Recognition of an archaeal cupin domain protein by a helical minibinder

The target, a cupin domain protein from Archaea: MNAIEVAEQAAELEEESEESVESIRTDSFSLEVMRFEPGDEDPLHAHAEEEIYHVTSGAGKINVEGDVSPVSQGDVIHLEPGTDHQFLEFEDELVMSVLYAPAKGSNN

The starting design, a minibinder of 64 residues: NPELEGLTPRDRRLVERLIAIREAIRQTMRDNGLVGSDSPAGLAIAAAADAISIVIERRRRRAQ

Predicted structure:
């Protein structure tokens, strides 16, 4: 997804008070755009899929199995299946695209 | 395969999975006429494959 399309989807999410939208889905993978702002909650969770986040705008932190690290524009974060994680401490906003492989929910 | 050289056994298994996922993405691009496309869908899928390559290169650098 290019920066213009991510910005357009992030604006739509903000307008609708939504945190995520699925942009592309195939049997092999899915892509979402996620947007967090201060006050939003991302509960600690894990997925059965491979996850790769790409931070396209903003900043915050990620808790990966108890280890908290900063994230900012340009960062790529890979989470193996079953890795507990949580985004937190958002600065104004945090906008990311996320790849799930296989498509989100396929391994349930 | 050059992307697998020098890796620990654990990182080798991980990189093999990532290579398979990247190939699945690239096959989706081929099947849908999106290779080299500047359409929104083509750019998004290509960016996902590129993100995988970044993760693989990061693991290889740690092994050096």
């Amino acid at each position: 997804m290019n920066a213009i399309e991510v910005a357009e989807q992030a604006a739509e999410l903000e307008e609708e008070s939504e945190e995520s939208v699925e942009s592309i889905r195939t049997d092999s993978f899915s892509l979402e755009v996620m947007r967090f702002e201060p006050g939003d909650e991302d509960p600690l969770h894990a997925h059965a899929e491979e996850e790769i986040y790409h931070v396209t705008s903003g900043a915050g932190k990620i808790n990966v199995e108890g280890d908290v690290s900063p994230v900012s524009q340009g960062d790529v974060i890979h989470l193996e299946p079953g890795t507990d994680h949580q985004f937190l401490e958002f600065e104004d906003e945090l906008v990311m695209s996320v790849l799930y492989a296989p498509a989100k929910g396929s391994n349930n | 395969n050059p992307e697998l050289e020098g890796l620990t056994p654990r990182d080798r298994r991980l990189v093999e999975r990532l290579i398979a996922i990247r190939e699945a993405i690239r096959q989706t691009m081929r099947d849908n006429g999106l290779v080299g496309s500047d359409s929104p869908a083509g750019l998004a899928i290509a960016a996902a494959a590129d993100a995988i390559s970044i993760v693989i290169e990061r693991r290889r650098r740690r092994a050096q």

The site lies mostly on the target's strands, where I24, L31, I52, V76, L99 and A101 offer a nonpolar surface, accompanied by the polar S23, E50 and H78. Target loops add T26, S28, F29, E80 and P81. The binder meets this site with two helices. In the starting design, helix 1 forms salt bridges with target E50 and E80 and rests against F29, H78, L99 and A101, while helix 2 spans the target from I24 to V76 and H78.

All structures and binding effects described here are computed rather than measured. Each trial edits the best design so far and is compared with it.

Trial 1. Predicted binding of the target deteriorates after A48W. The alanine, on helix 2, only grazes target L31, and with tryptophan in its place the model finds no reliable pose. There are thus no new contacts to examine, but a reasonable inference is that the helix lies too close to the target's strands to admit an indole ring. Alanine stays.

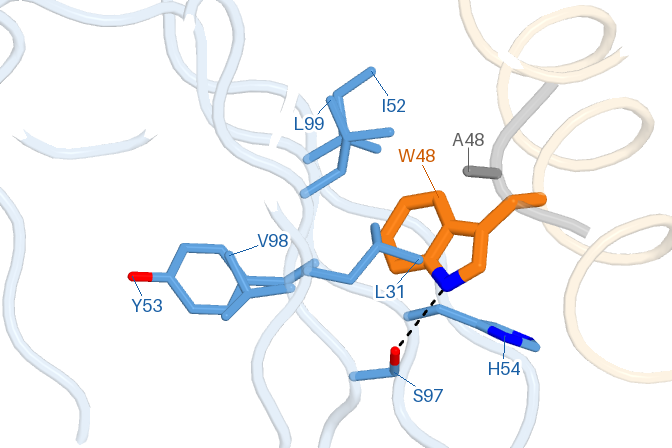
A48W near target L31, I52, H54 and L99, with the old side chain in gray, the new one in orange and the target's residues in blue. Throughout, dashed lines are the polar contacts of just the one model drawn; the text follows the consensus of the predictions, so the two can differ.

Trial 2. The binder with L14N is predicted to underperform the best design so far. The leucine, on helix 1, rests against target H78, whereas the asparagine variant cannot be placed with confidence. Asparagine is short and polar, and may be poorly suited to covering this part of the site, though the uncertain pose leaves the cause open. The edit is dropped.

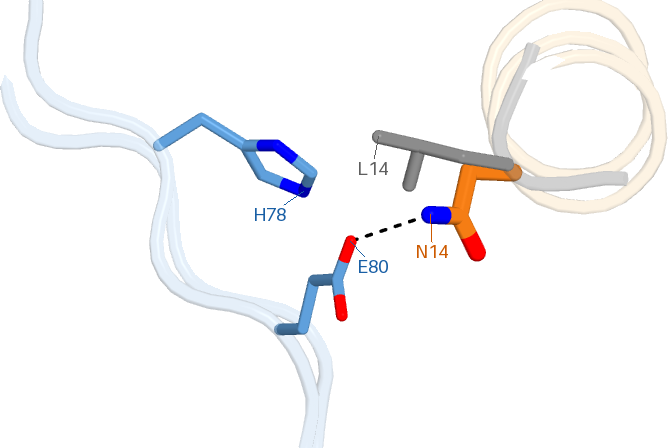
L14N beside target H78 and E80.

Trial 3. Our model suggests that T28E does not appreciably affect recognition of the target. The threonine on helix 1 lies against the ring of target F29, while the glutamate only brushes target A3 and I24. The threonine's contact therefore appears dispensable, perhaps because binder I25 and I45 also meet that ring. The starting design is kept.

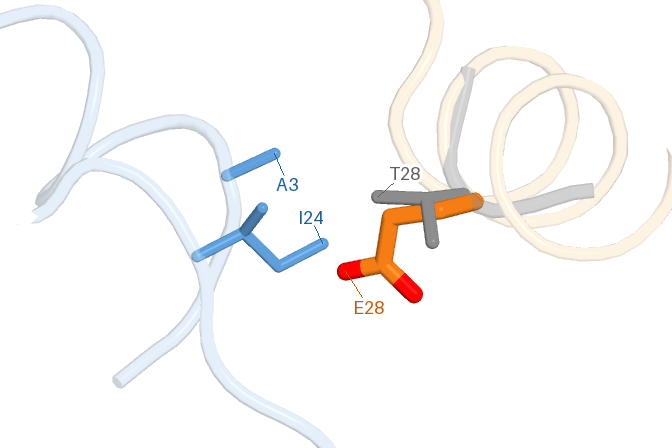
T28E with target A3 and I24, the old binder laid onto the new pose.

Trial 4. Predicted binding improves greatly after A44E. The alanine on helix 2 scarcely reaches target L31. Glutamate packs against that leucine and also forms a hydrogen bond with target S23. The gain plausibly comes from a side chain with two characters, whose methylene groups suit a nonpolar neighbor and whose carboxylate suits a hydroxyl. This variant becomes the best design so far.

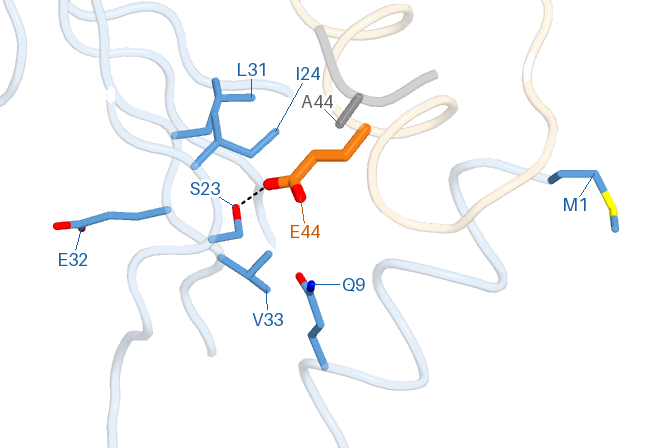
A44E among target S23, I24, L31 and V33.

Trial 5. The binder with A51I is expected to underperform the best design so far. The alanine on helix 2 sits against target V76, and isoleucine extends that contact to target H54. Elsewhere, binder L14, E44 and R59 gain contacts with target E80, M1 and H78, respectively, but binder I54 leaves V76. The branched side chain may shift the helix into a poorer fit despite the added contacts. Alanine is retained.

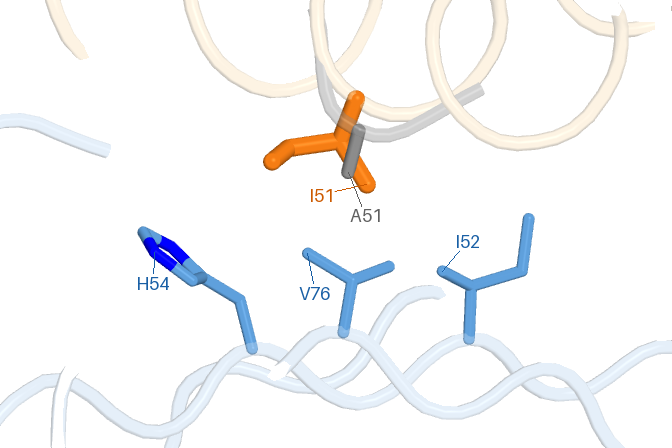
A51I facing target I52, H54 and V76.

Trial 6. Our model suggests that I45Y, A51I and R58V together severely hinder recognition of the target. All lie on helix 2. Where I45 meets target I24, F29 and L31, tyrosine keeps only I24. Position 51 exchanges target V76 for H54, and the valine side chain cannot replace the hydrogen bond from R58 to the backbone of target V76. Binder L14, T28 and A48 also lose their packing, although R59 gains a hydrogen bond to target H78. The disturbance cannot be assigned to one edit, and none is kept.

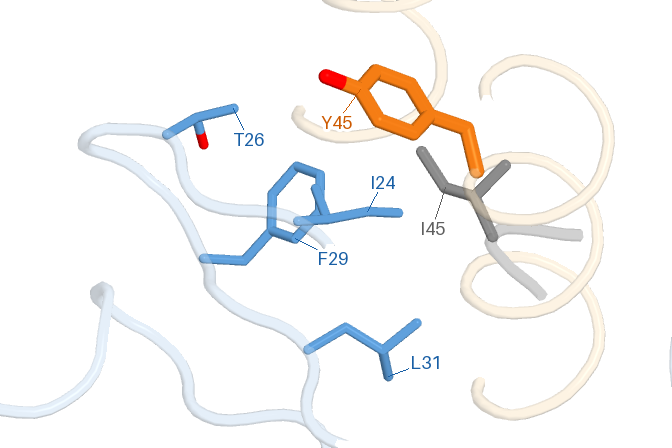
I45Y with target I24, T26, F29 and L31.

Trial 7. Computed binding deteriorates sharply after I25V, E44K and I54V. On helix 1, V25 keeps target F29 but loses L99, and on helix 2, V54 only skims target V76, against which isoleucine packs. Lysine at 44 gives up target S23 and L31 for V6. Nearby packing rearranges, with binder I21 gaining target L99 as binder I52 loses it. Both the charge reversal and the shortened side chains could contribute, and all three edits are set aside.

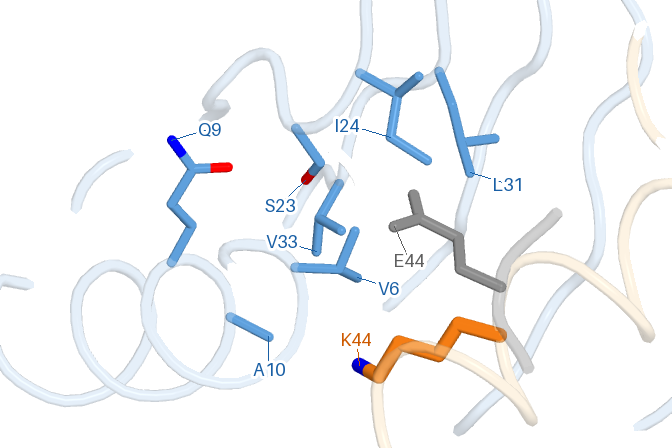
E44K near target V6, S23 and L31.

Trial 8. The binder with E44V falls short of the best design so far in the prediction. Valine still packs against target L31, but has no polar group to offer target S23. Since no other contacts change, the comparison suggests that nonpolar packing explains only part of glutamate's value and that the hydrogen bond matters. E44 stays.

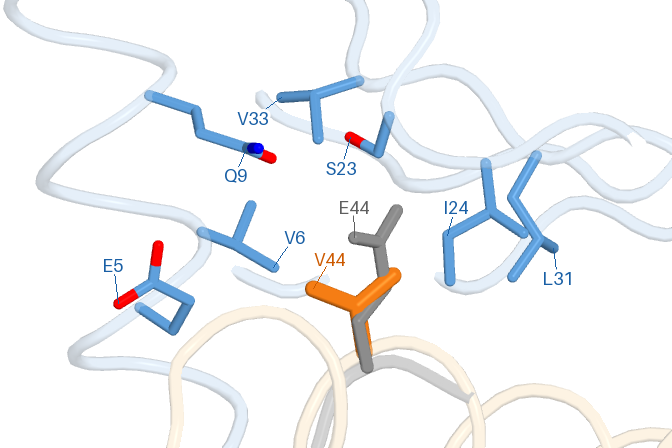
E44V beside target S23, I24 and L31.

Trial 9. Our model suggests that I25W, P40K and I54Y together strongly hinder recognition. Before the edits, binder I25 lies against target F29 and L99, P40 is on helix 2 near target E5, and I54 meets target V76. The variant has no dependable pose. Large aromatic rings on both helices may keep the binder from settling onto the site, but their effects cannot be separated from that of replacing proline. The set is discarded.

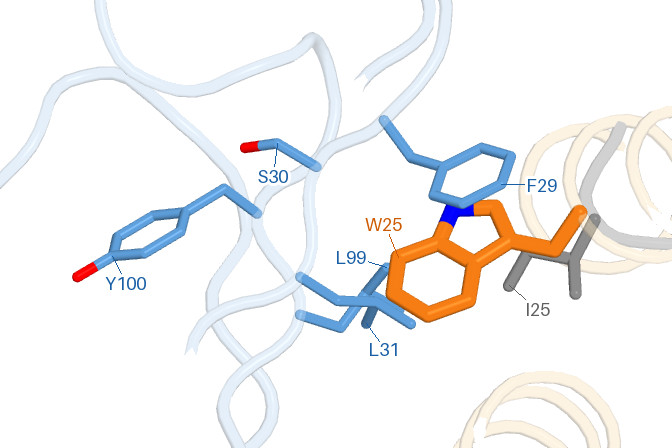
I25W with target F29, L31 and L99, the variant laid onto the earlier design's pose.

Trial 10. Modelled binding remains comparable after I45L. The isoleucine on helix 2 contacts target I24, F29 and L31. Leucine keeps I24 and F29, and binder E44 now also touches target I24. The two side chains have the same size and nonpolar character, and this patch seems indifferent to where they branch. The best design so far keeps I45.

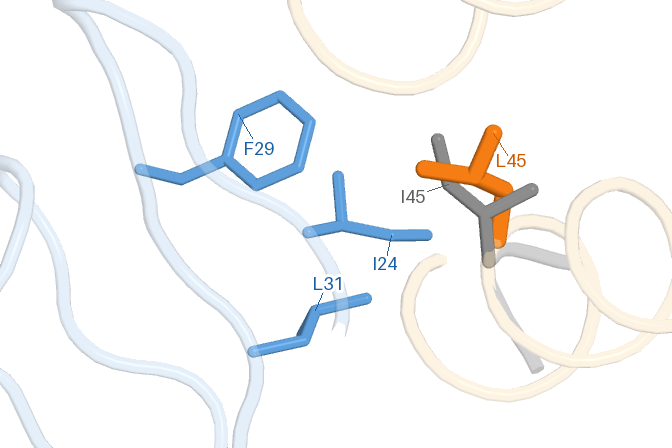
I45L with target I24, F29 and L31.

Trial 11. The binder with I21M, L43M and E44Y is predicted to fall far below the best design so far. On helix 1, M21 keeps target A101 and adds L99. On helix 2, M43 loses the leucine's packing with target M1 and its backbone hydrogen bond to target N2. Y44 spreads over target V6, S23, L31, V33 and S97 but lacks the hydrogen bond to S23, and binder I45 parts from target F29. Broader contact evidently need not mean a better fit, although no single edit can be blamed. None is carried forward.

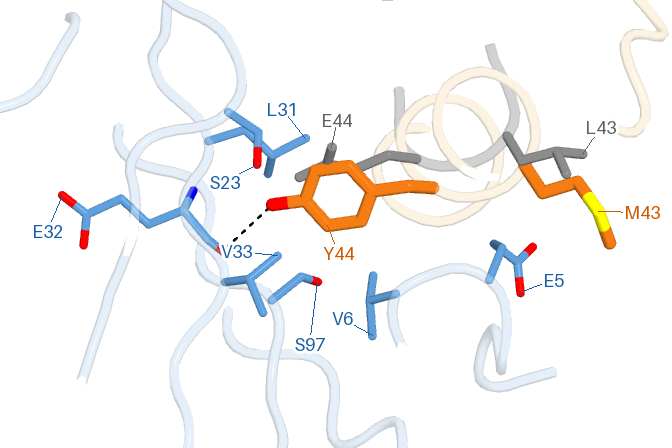
E44Y and L43M near target V6, S23, L31, V33 and S97.

Trial 12. Our model suggests that V55A greatly hinders recognition of the target. The valine on helix 2 packs against target I52 and H78, while alanine makes only glancing contact with target V76 and H78. New contacts from binder L14 and R17 to target E80, and from binder I52 to target I52, do not compensate. Removing two methyl groups probably leaves a poorly filled space in the interface. Valine stays.

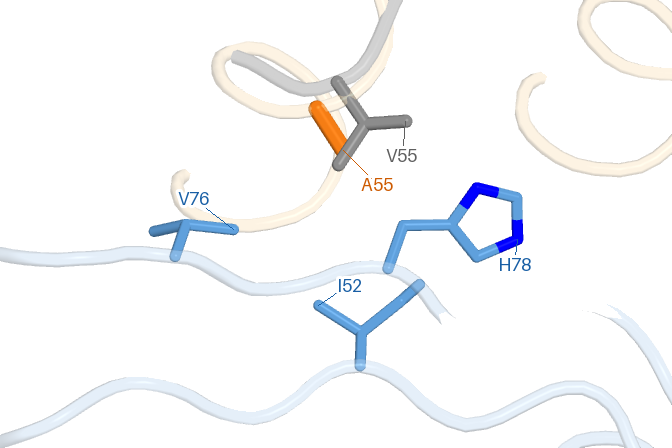
V55A facing target I52, V76 and H78.

Trial 13. Predicted binding deteriorates after E44T. Like valine, threonine preserves the contact with target L31 and loses the hydrogen bond to target S23. It does carry a hydroxyl, so polarity alone seems insufficient; the polar group presumably needs glutamate's reach or its charge. E44 is again retained.

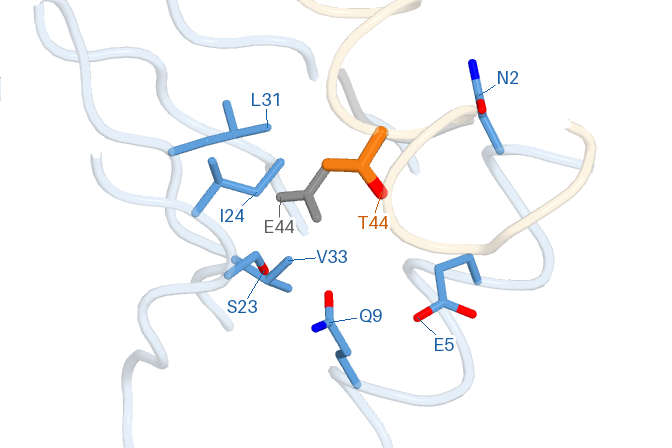
E44T among target S23, I24, L31 and V33.

Trial 14. The binder with M29L is computed to match the best design so far. Neither methionine nor leucine at this helix 1 position makes a lasting contact with the target, which fits the neutral outcome of a conservative exchange. Binder I45 loses its contact with target F29 at no evident cost. The edit is not adopted.

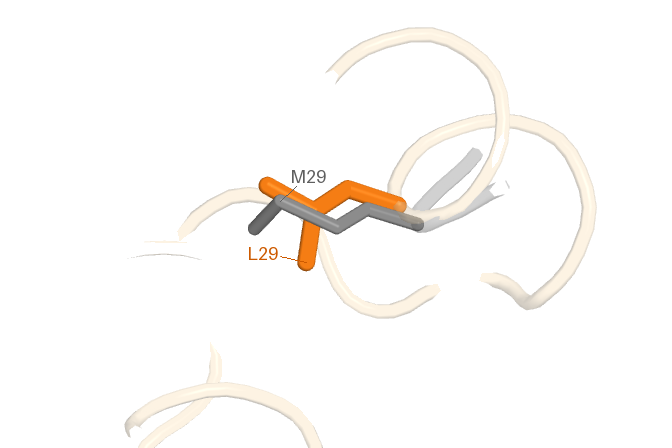
M29L, with no target residue close enough to be drawn.

Trial 15. Our model suggests that L14R, I52T and R59Y together enhance recognition of the target. On helix 1, position 14 moves from target H78 to E80, with which arginine both packs and forms a salt bridge. Binder R17 also pairs with E80, while R10 lets go. On helix 2, position 52 moves from target L99 to target I52, and position 59 trades a salt bridge with E80 for a light touch on target H78. The rearranged charges may suit this acidic loop residue, but no edit is tested alone. All three enter the best design so far.

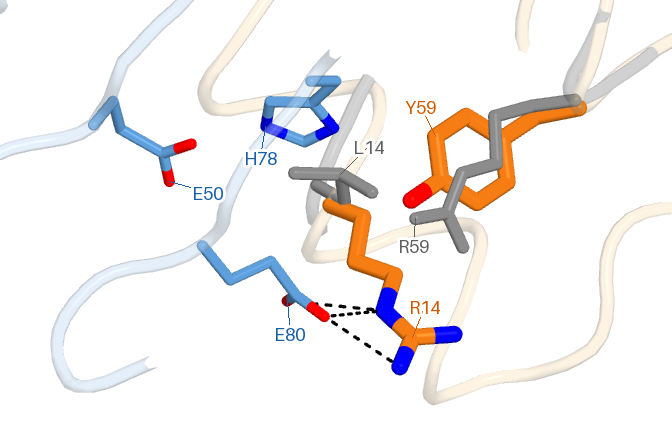
L14R and R59Y with target E50, H78 and E80.

Trial 16. Predicted binding improves after R14V. Valine keeps the packing against target E80 without the salt bridge. Binder R10 resumes its own bridge to E80, and binder L18 comes to rest on target E50. A charge at 14 thus appears unnecessary, and a compact nonpolar residue may leave the neighboring arginines better access to the carboxylate. V14 is carried forward with E44, T52 and Y59.

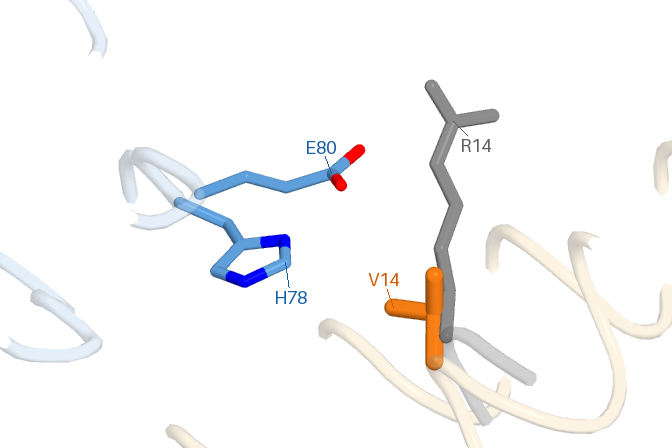
R14V beside target H78 and E80.

Trial 17. The binder with N32Y is expected to match the best design so far. The asparagine on helix 1 has no persistent partner, while tyrosine reaches target N2. This contact lies at the target's amino terminus, outside the main site, which may be why it brings no clear benefit. Asparagine stays.

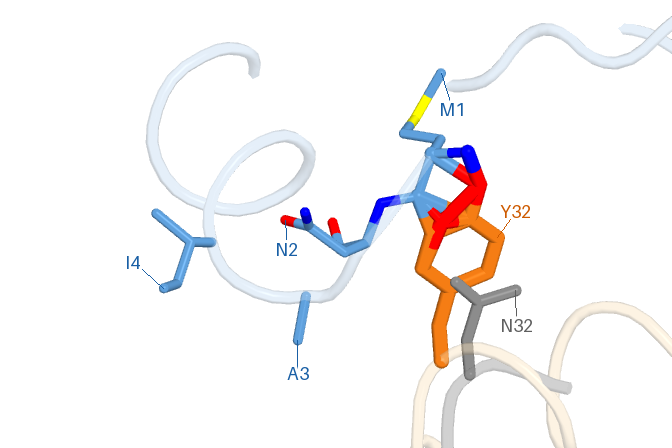
N32Y near target M1, N2, A3 and I4.

Trial 18. Our model suggests that I45Q leaves recognition essentially unchanged. In this design the isoleucine packs only against target F29. Glutamate meets both target I24 and F29, and binder P40 gains contact with target E5. Taken with I45L, this implies that position 45 accepts medium-sized side chains of differing polarity, with glutamine's methylene groups perhaps supplying the packing. I45 is kept.

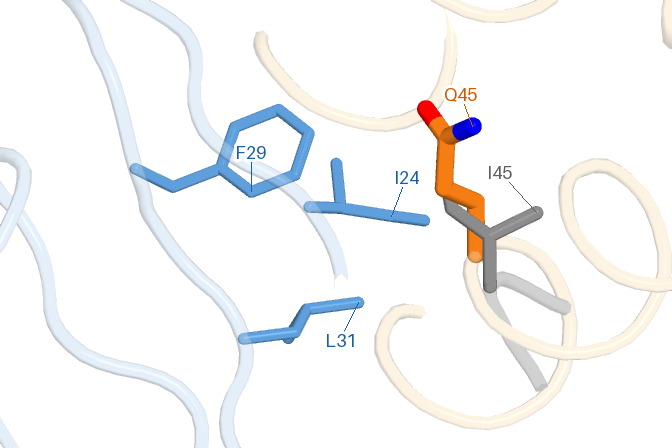
I45Q with target I24, F29 and L31.

Trial 19. Computed binding deteriorates greatly after I21F. The isoleucine on helix 1 sits against target E50 and A101. Phenylalanine keeps both and reaches target P102, and binder P40 gains target E5, but binder L18 loses target E50. The contacts alone hardly explain so large a change; the rigid ring may wedge the helix out of its preferred position. Isoleucine is retained.

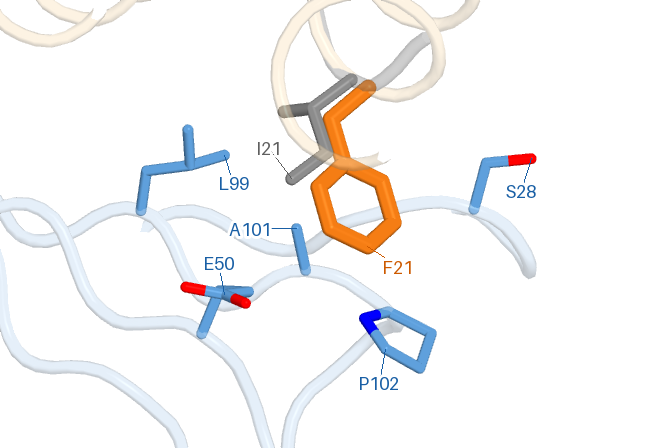
I21F among target E50, L99, A101 and P102.

The best design overall is that of trial 16. It differs from the starting design by L14V, A44E, I52T and R59Y, is predicted to bind far better, and has a confidently modelled interface.

Its sequence: NPELEGLTPRDRRVVERLIAIREAIRQTMRDNGLVGSDSPAGLEIAAAADATSIVIERYRRRAQ

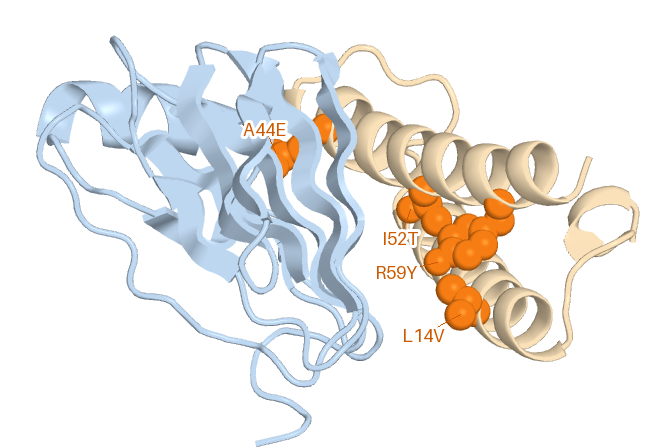
The whole final complex, with the target in pale blue, the binder in pale orange and the side chains that differ from the start as orange spheres.

The predictions favor a binder that covers this target's strands with small and medium aliphatic side chains. The clearest cases are binder V55, against target I52 and H78, and binder I21, against target E50 and A101. Alanine is preferred to the larger residues tried at 48 and 51, facing target L31 and V76. Binder I25, on target F29 and L99, and I54, on target V76, complete this surface, though they are edited only in combinations.

Among polar contacts, the predictions most clearly favor glutamate at binder 44, which can lie against target L31 while bonding to S23. In the best design, binder R10 and R17 pair with target E80, R17 also pairs with target E50, and R58 bonds to the backbone of target V76, although none of these arginines is tested alone. Beside target E80, valine is favored over arginine at binder 14, while T52 and Y59 are supported only as part of a group. Binder positions 28, 29, 32 and 45 tolerate the single edits tried.

The predictions argue against adding bulk at binder 21, 48 or 51, shrinking 55, placing asparagine at 14, and giving up the hydrogen bond at 44. On this surface they favor side chains that fit the available space over those that merely touch more of the target.